Antibody Fv design against a Peribacillus IDEAL domain-containing protein

Target sequence: MSKKNSYTDLMKKTVMDRQKHNMNYMQNLFIDMLLNEVLLSHSLEKINVRIDHALDTKDEALFQQLSSEKAKLTKRLGT

Starting Fv: VH: EVQLVESGGGLVQPKGSLKLSCAASGFTLSYHTMNWVRQAPGKGLEWVARIMSKSYGGVTYYADSVKDRFTISRDDSQSMLYLQMNNLKTEDTAMYYCVRDLSNYWGQGTSVTVSS VL: DIQMTQSPASLSASVGETVTITCRASGNSISLLAWFQQKQGKSPQLLVYNTDILLDGVPSRFSGSGSGTQYSLKINSLQPEDFGSYYCQHIQLNSSTFGGGTKLEIK

A model of the two together, with the target as the first chain:
């Protein structure tokens, strides 16, 4: 194997490998963001159902607890 | 409650322009990646464009079929998503949907007809 | 871009039957695979994401499976409300591709 004739090829491969690694990282980050969004949105929908039930049964303590949990989940959707 | 309401559709001639709007409510738009998806009459779904959330730099991506003709943008302070459509073609005739994140929330759509 | 080949394009079945819809990706990449149902005149609704995770509220008669380039949506014991169109979606950072769709009609 001739290493001198391969120097330009090695530099091109190194740049391409770095670009591929960065794209893979960004794609994994995007996927994690999307999965986390679905999970948190589902939790928020469940809490809203429970809040509606607490209002229907006039359970003030549960309503306040769930309203606090909802505020925390809403804030997490922003991260 | 999350709501996405599209508007701005209509009839336009080929090579014309049209700007679609999507009003978002019930969530903080700046935290979310947004998409436009279209469906030609009697046809399947086609992804059109994506704009990343503010924390991911608002980077935009486009389907090849619309690249350089369409521009996705957002105004997070007014909770609005936009699609500027230029140099329209008859094949752009479709229902256009505003879609959040993993396509887990869809608007009702706005109709665009490109016809001479 | 990844191409998605969805089959069959249309399918007739009776209530109580079990059906399977498939999607094949043209290449293997870091992505998400999702399944959607669309009723006539309505917006699509997410059923399954990340290949096999049902969205809460979706009946357990729906199931997703697959790996690599081959994916399936199975509907056990069809109900009247299951008839409509189904789409897979292959989601990447810089692009997204839907399958061509499957129209599921009552026999």
């Amino acid at each position: 194997m001739s290493k001198k004739n391969s120097y330009t090829d090695l530099m091109k491969k190194t740049v391409m490998d770095r670009q591929k690694h960065n794209m893979n990282y960004m794609q994994n980050l995007f996927i994690d963001m999307l999965l986390n969004e679905v999970l948190l949105s589902h939790s928020l929908e469940k809490i809203n159902v429970r809040i509606d039930h607490a209002l229907d049964t006039k359970d003030e303590a549960l309503f306040q607890q769930l309203s606090s949990e909802k505020a925390k989940l809403t804030k997490r959707l922003g991260t | 409650e999350v709501q996405l309401v599209e508007s701005g559709g209509g009839l336009v001639q080929p090579k014309g322009s049209l700007k679609l709007s999507c009003a978002a409510s019930g969530f903080t738009l700046s935290y979310h990646t947004m998409n436009w998806v279209r469906q030609a009459p009697g046809k399947g779904l086609e992804w059109v464009a994506r704009i990343m959330s503010k924390s991911y730099g608002g980077v935009t991506y486009y389907a090849d079929s619309v690249k350089d003709r369409f521009t996705i943008s957002r105004d997070d302070s007014q909770s609005m998503l936009y699609l500027q459509m230029n140099n329209l073609k008859t094949e752009d005739t479709a229902m256009y949907y505003c879609v959040r994140d993993l396509s887990n929330y869809w608007g009702q759509g706005t109709s665009v007809t490109v016809s001479s | 871009d990844i191409q998605m080949t969805q089959s069959p394009a249309s399918l007739s079945a009776s209530v109580g039957e079990t059906v399977t819809i498939t999607c094949r990706a043209s290449g293997n990449s870091i992505s998400l695979l999702a399944w959607f149902q669309q009723k006539q005149g309505k917006s699509p609704q997410l059923l399954v994401y990340n290949t096999d995770i049902l969205l809460d509220g979706v009946p357990s008669r729906f199931s997703g499976s697959g790996s690599g380039t081959q994916y399936s949506l199975k509907i056990n014991s069809l109900q009247p409300e299951d008839f409509g169109s189904y789409y897979c979606q292959h989601i990447q950072l810089n692009s997204s591709t839907f399958g061509g769709g499957t129209k599921l009609e009552i026999k």

The site is mostly helical. It runs from M23 to K46 of the target and also takes in T74, L77, G78 and the loop residue T79 at the end of the chain. Nonpolar side chains such as F30, M33, L34, L35 and V38 lie among polar ones such as Q27, E37, H42 and E45. Binder residues are marked VH or VL, unmarked residues belong to the target, and numbering is sequential along each chain rather than by an antibody scheme. All structures and outcomes here are computed, and none has been tested by experiment. Each step is compared with the working design, the best so far, which is initially the starting Fv.

Step 1. VL N50→I + VL I91→V is expected to hurt binding, and both swaps are dropped. In the working design, VL N50 in CDR-L2 rests against L35, and VL I91 in CDR-L3 against F30. The variant has no reliable pose, so its contacts are unknown. The shorter valine may fall short of F30, or the branched isoleucine may fit poorly beside L35.

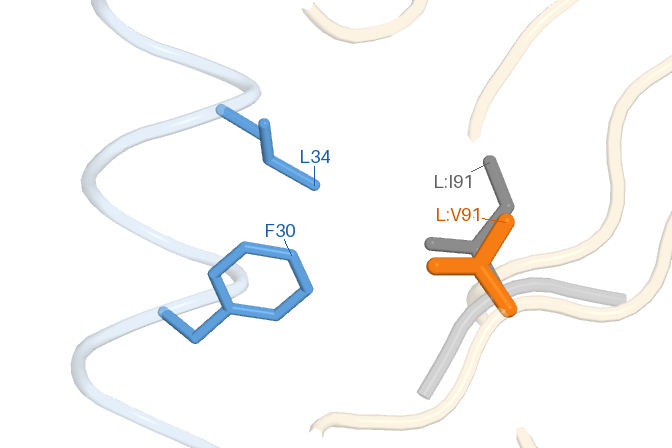
VL I91→V near F30 and L34, overlaid on the earlier pose, with the old side chain gray, the new one orange and target residues blue. In every panel, a dashed line is a polar contact in that particular model; a bond that most other predictions lack is treated as absent in the text.

Step 2. VH L102→W is also expected to hurt and is not kept. This CDR-H3 leucine lies against L34 and V38, about one helical turn apart. With tryptophan, the complex cannot be modelled with confidence. The large, rigid ring is plausibly too much for a space that suits leucine.

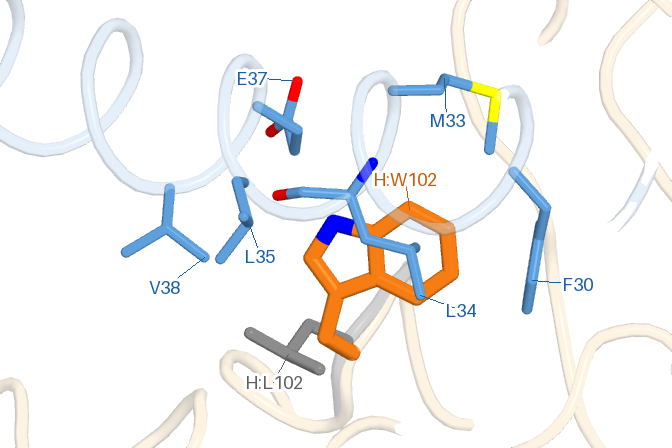
VH L102→W overlaid on the earlier pose, among F30, L34, E37 and V38.

Step 3. VH Y31→H is expected to make little difference, so tyrosine stays. Histidine meets L77 and G78 from CDR-H1 just as tyrosine does. This suggests that a flat ring is enough here and that the tyrosine hydroxyl adds little.

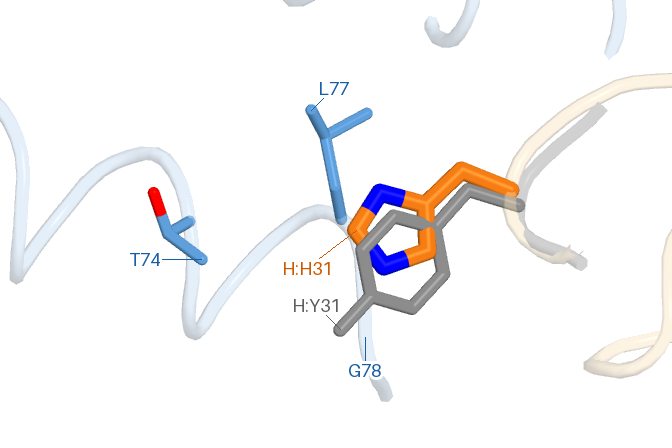
VH Y31→H beside T74, L77 and G78, with the old binder overlaid on the new pose.

Step 4. VH N104→S + VL I30→L is expected to hurt, and the working design stands. VH N104 only grazes V38, while VL I30 in CDR-L1 nestles against N24, Q27 and N28. Leucine keeps the size of isoleucine but moves its branch point, which could spoil that fit. With no dependable pose, though, either swap could be responsible.

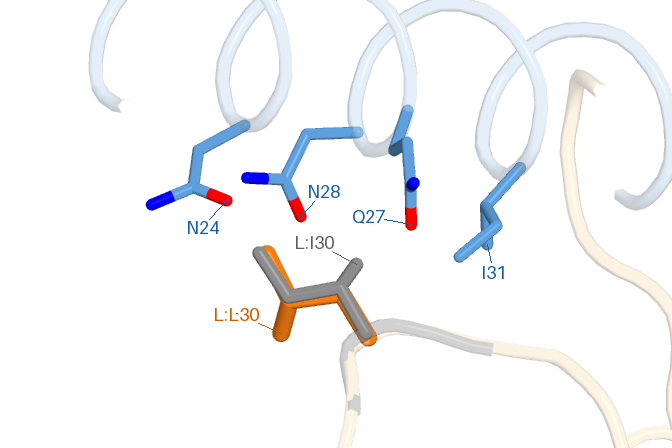
VL I30→L overlaid on the earlier pose, near N24, Q27, N28 and I31.

Step 5. With VH D101→H + VL Y49→V, the expected effect is again harmful, and neither is kept. VH D101 in CDR-H3 sits close to the like-charged E37, and the framework residue VL Y49 covers L35 and V38. Histidine should ease the repulsion, but valine offers far less surface than a tyrosine ring. The variant's placement is uncertain, and the effects of the swaps cannot be separated.

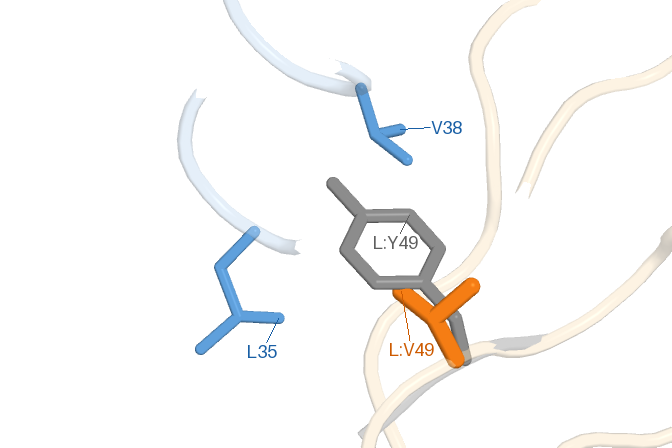
VL Y49→V overlaid on the earlier pose, next to L35 and V38.

Step 6. VH R50→V + VH Y56→I is expected to hurt badly and is discarded. Both positions are in CDR-H2, where VH R50 lies against F30 and VH Y56 against M33. No trustworthy pose emerges for the variant. Short, branched side chains probably lack the reach of the arginine and tyrosine, although they add nonpolar character.

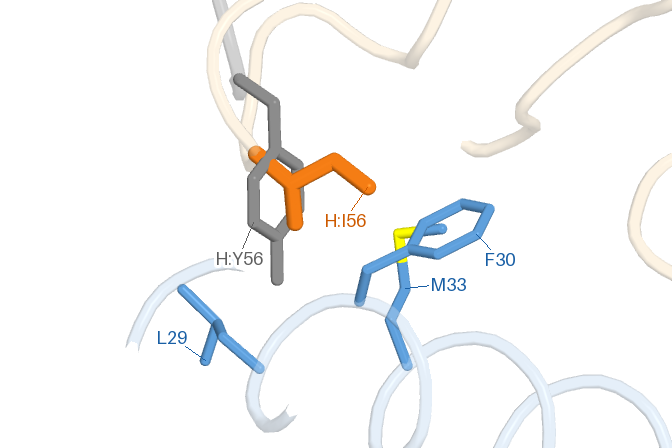
VH Y56→I overlaid on the earlier pose, with L29, F30 and M33.

Step 7. VH S53→K + VL L33→F is expected to help, and both swaps enter the working design. VH S53 has no lasting contact with the target, whereas the longer lysine reaches from CDR-H2 to lie along M33 and hydrogen-bond to the L77 backbone. VL position 33 makes no steady contact with either side chain. Elsewhere, VH H32 gains packing on L77 and VL D56 loses its salt bridge to K46. The lysine is the likelier source of the gain, but it is not tested alone.

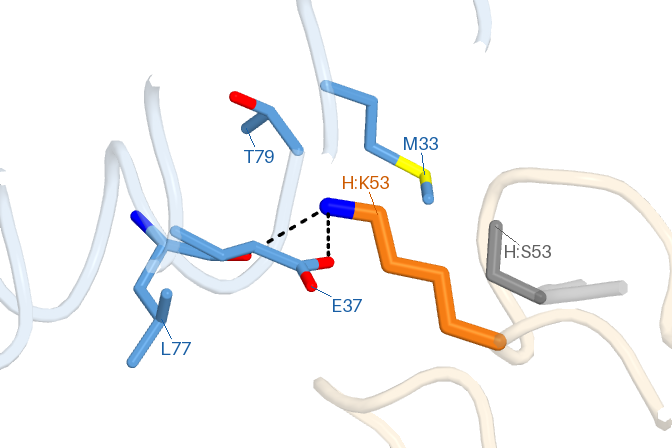
VH S53→K with M33, E37, L77 and T79.

Step 8. VL S29→D + VL S31→A is expected to help as well, and the pair is carried forward. Both are in CDR-L1. VL position 29 has no steady target contact before or after, and VL A31 brushes Q27 and I31 where serine brushed only I31. Meanwhile VL Q92 settles against Q27, and VH H32 against E37. The swapped residues' own contacts do not explain the gain, which may come from a small shift in how the loops sit.

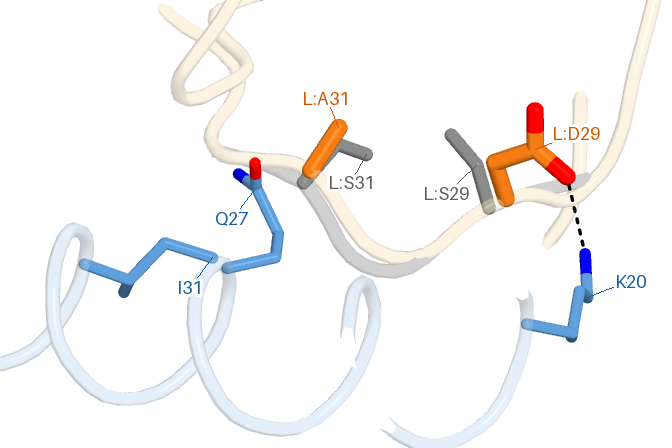
VL S31→A and VL S29→D with K20, Q27 and I31.

Step 9. VH H32→M + VH S55→N is expected to leave binding about the same and is not adopted. Methionine keeps the histidine's contact with L77 but gives up E37. VH S55 packs against T79 and hydrogen-bonds to the backbone of G78 and T79, of which asparagine retains only the bond to T79. A new salt bridge from VH K53 to E37 may offset these losses.

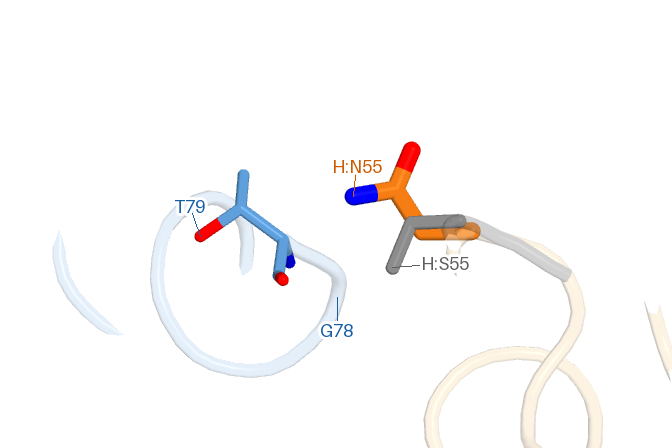
VH S55→N beside G78 and T79.

Step 10. VL L93→P is expected to do serious harm, so leucine remains. In CDR-L3 it lies against M26 and F30 and hydrogen-bonds to Q27 through its backbone. The proline variant cannot be placed reliably. Proline has less reach, lacks a backbone NH and restricts loop shape, so it could undermine both kinds of contact.

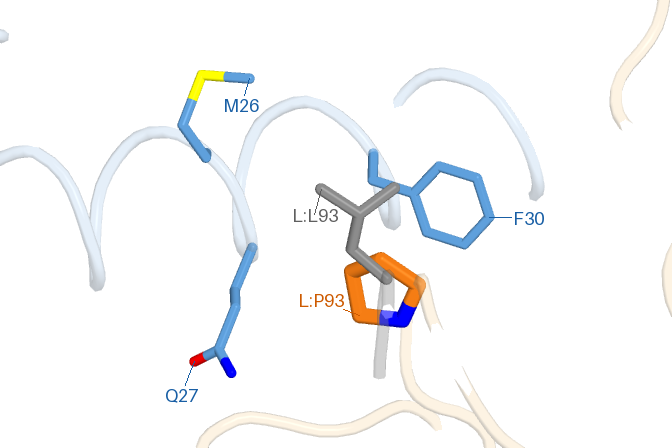
VL L93→P with M26, Q27 and F30.

Step 11. VH T33→D + VL Y49→L is expected to hurt a great deal and is set aside. VH T33 in CDR-H1 makes only glancing contact with M33, and VL Y49 still covers L35 and V38. Again there is no credible pose. Aspartate would bring charge close to a nonpolar patch, and leucine removes the ring. As in step 5, a loss accompanies replacing VL Y49, but another swap shares the suspicion.

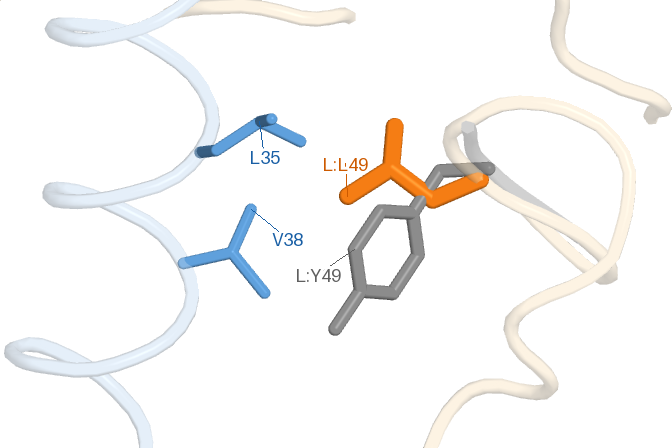
VL Y49→L overlaid on the earlier pose, near L35 and V38.

Step 12. For VH Y31→N + VH S55→D, the expectation is that binding is hurt severely, and the pair is dropped. VH Y31 lies across T74, L77 and G78, while asparagine only skims E37, L77 and G78. VH D55 loses the serine's hold on G78 and T79, perhaps because a carboxylate cannot donate hydrogen bonds to backbone carbonyls. VH H32 also lets go of E37 and L77, and VH K53 loses its bond to L77. The grip on the end of the target chain appears to loosen as a whole.

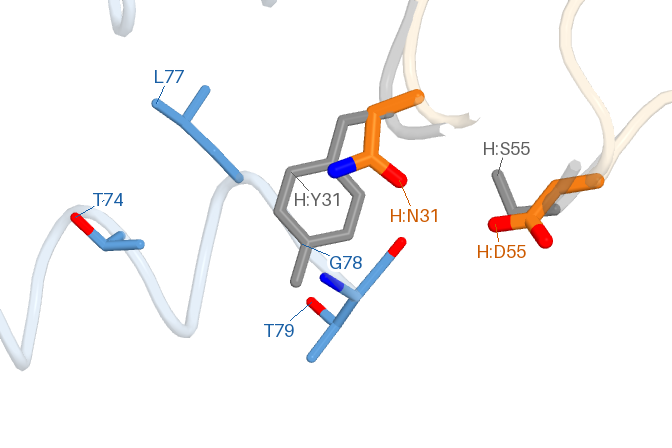
VH Y31→N and VH S55→D with T74, L77, G78 and T79.

Step 13. VH H32→K + VH D101→K is expected to hurt heavily and is not kept. VH H32 touches E37 and L77, and VH D101 presses against E37 despite their shared charge. Lysines might seem natural partners for that glutamate, yet the variant has no convincing pose. Two long, positive side chains may crowd or repel each other here.

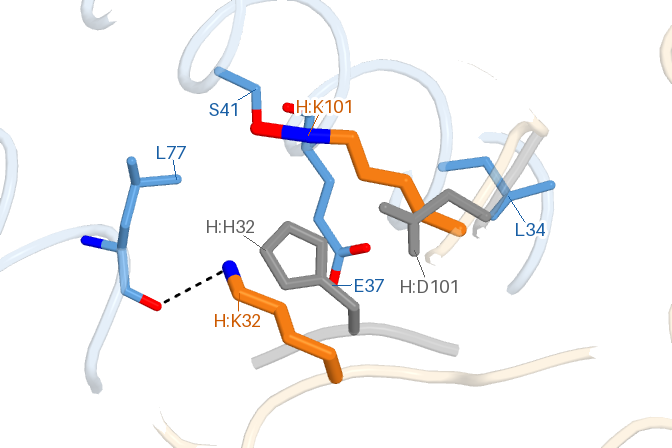
VH H32→K and VH D101→K with L34, E37, S41 and L77.

Step 14. VH D101→V is expected to help and joins the working design. Valine removes the negative charge beside E37 and packs against L34. VH T33 now meets L34 too, and hydrogen-bonds to E37 through both backbone and side chain. In exchange, VH H32 leaves E37 and L77, and VH M52 leaves M33. A compact nonpolar residue seems to suit this spot and to free E37 for a better partner. Histidine and lysine may have been too large or polar, though their companion swaps could equally explain steps 5 and 13.

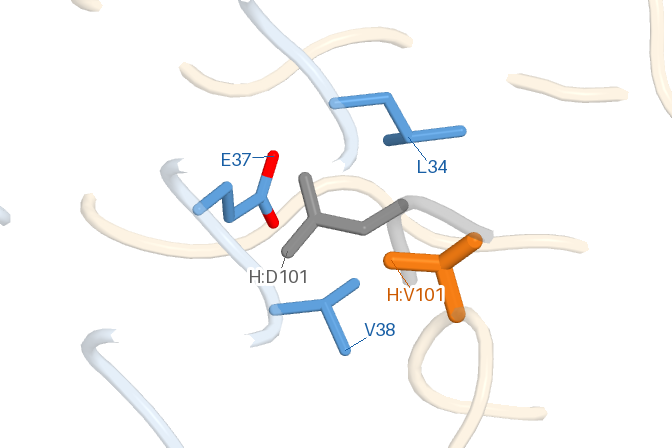
VH D101→V with L34, E37 and V38.

Step 15. VH Y56→F + VL D56→Q is expected to hurt, so neither is retained. Phenylalanine keeps contact with M33 and adds L29, but lacks the hydroxyl for tyrosine's hydrogen bond to the M33 backbone. VL D56 in CDR-L2, which by now has regained its salt bridge to K46, gives way to a glutamine that rests on H42 instead. VH T33 also loses L34 and its bonds to E37. New packing by VH H32 on L77, and by VH M52 and VH K53 on M33, apparently does not compensate.

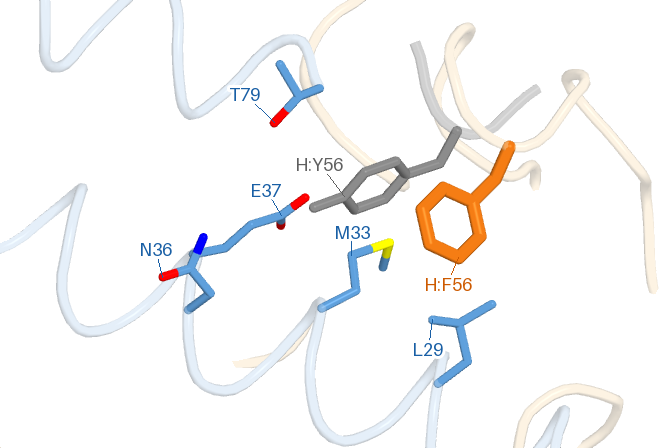
VH Y56→F with L29, M33, N36, E37 and T79.

Step 16. VH L102→Y is expected to hurt sharply and is discarded. Leucine sits against V38 and makes a backbone hydrogen bond to H42. Tyrosine touches L34 and V38, but that bond disappears, as do the VH K53 contact with E37 and the VH Y56 bond to M33. VH H32 gains L77 and VL L32 gains L35. Taken with step 2, this suggests that a large ring here displaces the surrounding interface.

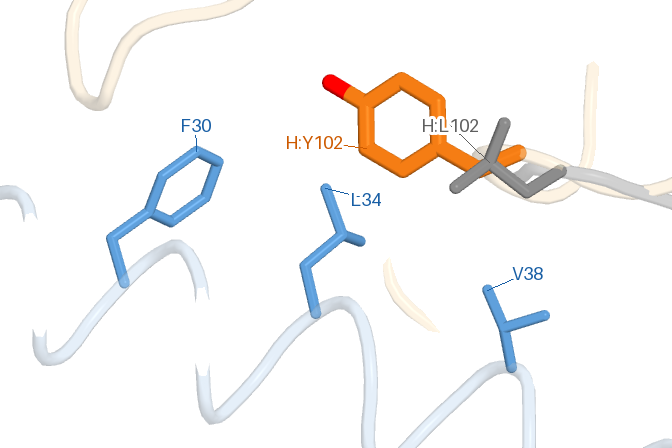
VH L102→Y with F30, L34 and V38.

Step 17. VH Y56→N is expected to hurt, and tyrosine is retained. Asparagine hardly reaches M33, losing both the packing and the backbone hydrogen bond. Although VL L32 picks up L35, VH T33 loses L34, VH K53 loses E37 and VH L102 loses its bond to H42. This single swap suggests that polarity without tyrosine's length and ring is not enough.

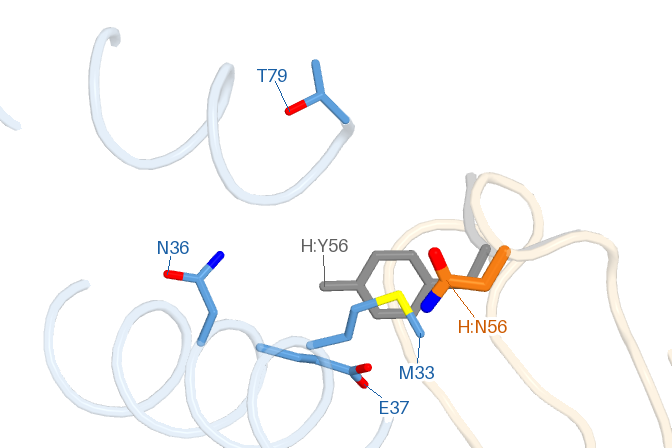
VH Y56→N with M33, N36, E37 and T79.

The best design overall is the one from step 14, which carries VH S53→K + VH D101→V + VL S29→D + VL S31→A + VL L33→F. Its interface is modelled with confidence, and it is predicted to bind far better than the starting Fv.

Final Fv: VH: EVQLVESGGGLVQPKGSLKLSCAASGFTLSYHTMNWVRQAPGKGLEWVARIMKKSYGGVTYYADSVKDRFTISRDDSQSMLYLQMNNLKTEDTAMYYCVRVLSNYWGQGTSVTVSS VL: DIQMTQSPASLSASVGETVTITCRASGNDIALFAWFQQKQGKSPQLLVYNTDILLDGVPSRFSGSGSGTQYSLKINSLQPEDFGSYYCQHIQLNSSTFGGGTKLEIK

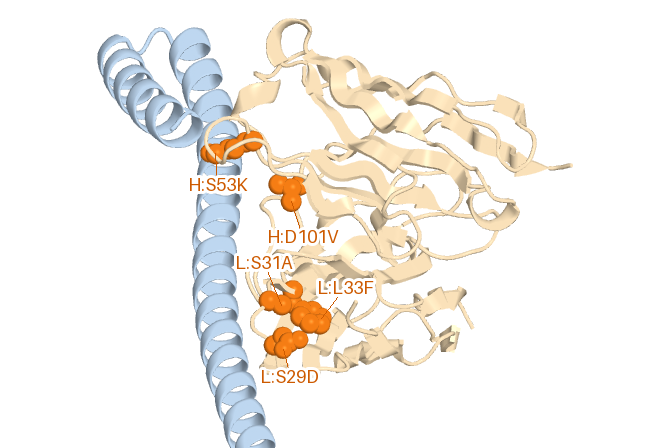
The final complex, with the target pale blue, the binder pale orange and side chains that differ from the start as orange spheres.

For this target, the predictions favor closely fitted cover of the nonpolar helix surface. VH V101 and VH L102 supply modest aliphatic side chains at L34 and V38, and VL L93 does so at M26 and F30. VH R50, VH M52 and VL I91 also surround F30, while VL L32 meets I31 and L34. Tyrosine is favored at VH 56, where it both packs and hydrogen-bonds at M33. It also looks worth keeping at VL 49, over L35, V38, L39 and H42, although that evidence comes only from paired swaps.

Around this core, the predictions favor well-placed polar partners. VH T33 bonds to E37, VH R100 and VH Y105 engage E45, and VL D56 pairs with K46. The end of the target chain appears to suit a ring at VH 31, a long hydrogen-bond donor at VH 53 and a small neutral one at VH 55. The choices to avoid are an acid at VH 101, large aromatics at VH 102, proline at VL 93 and a short side chain at VH 56. Paired swaps also caution against aspartate at VH 33 or VH 55, and against lysines at VH 32 and VH 101 together.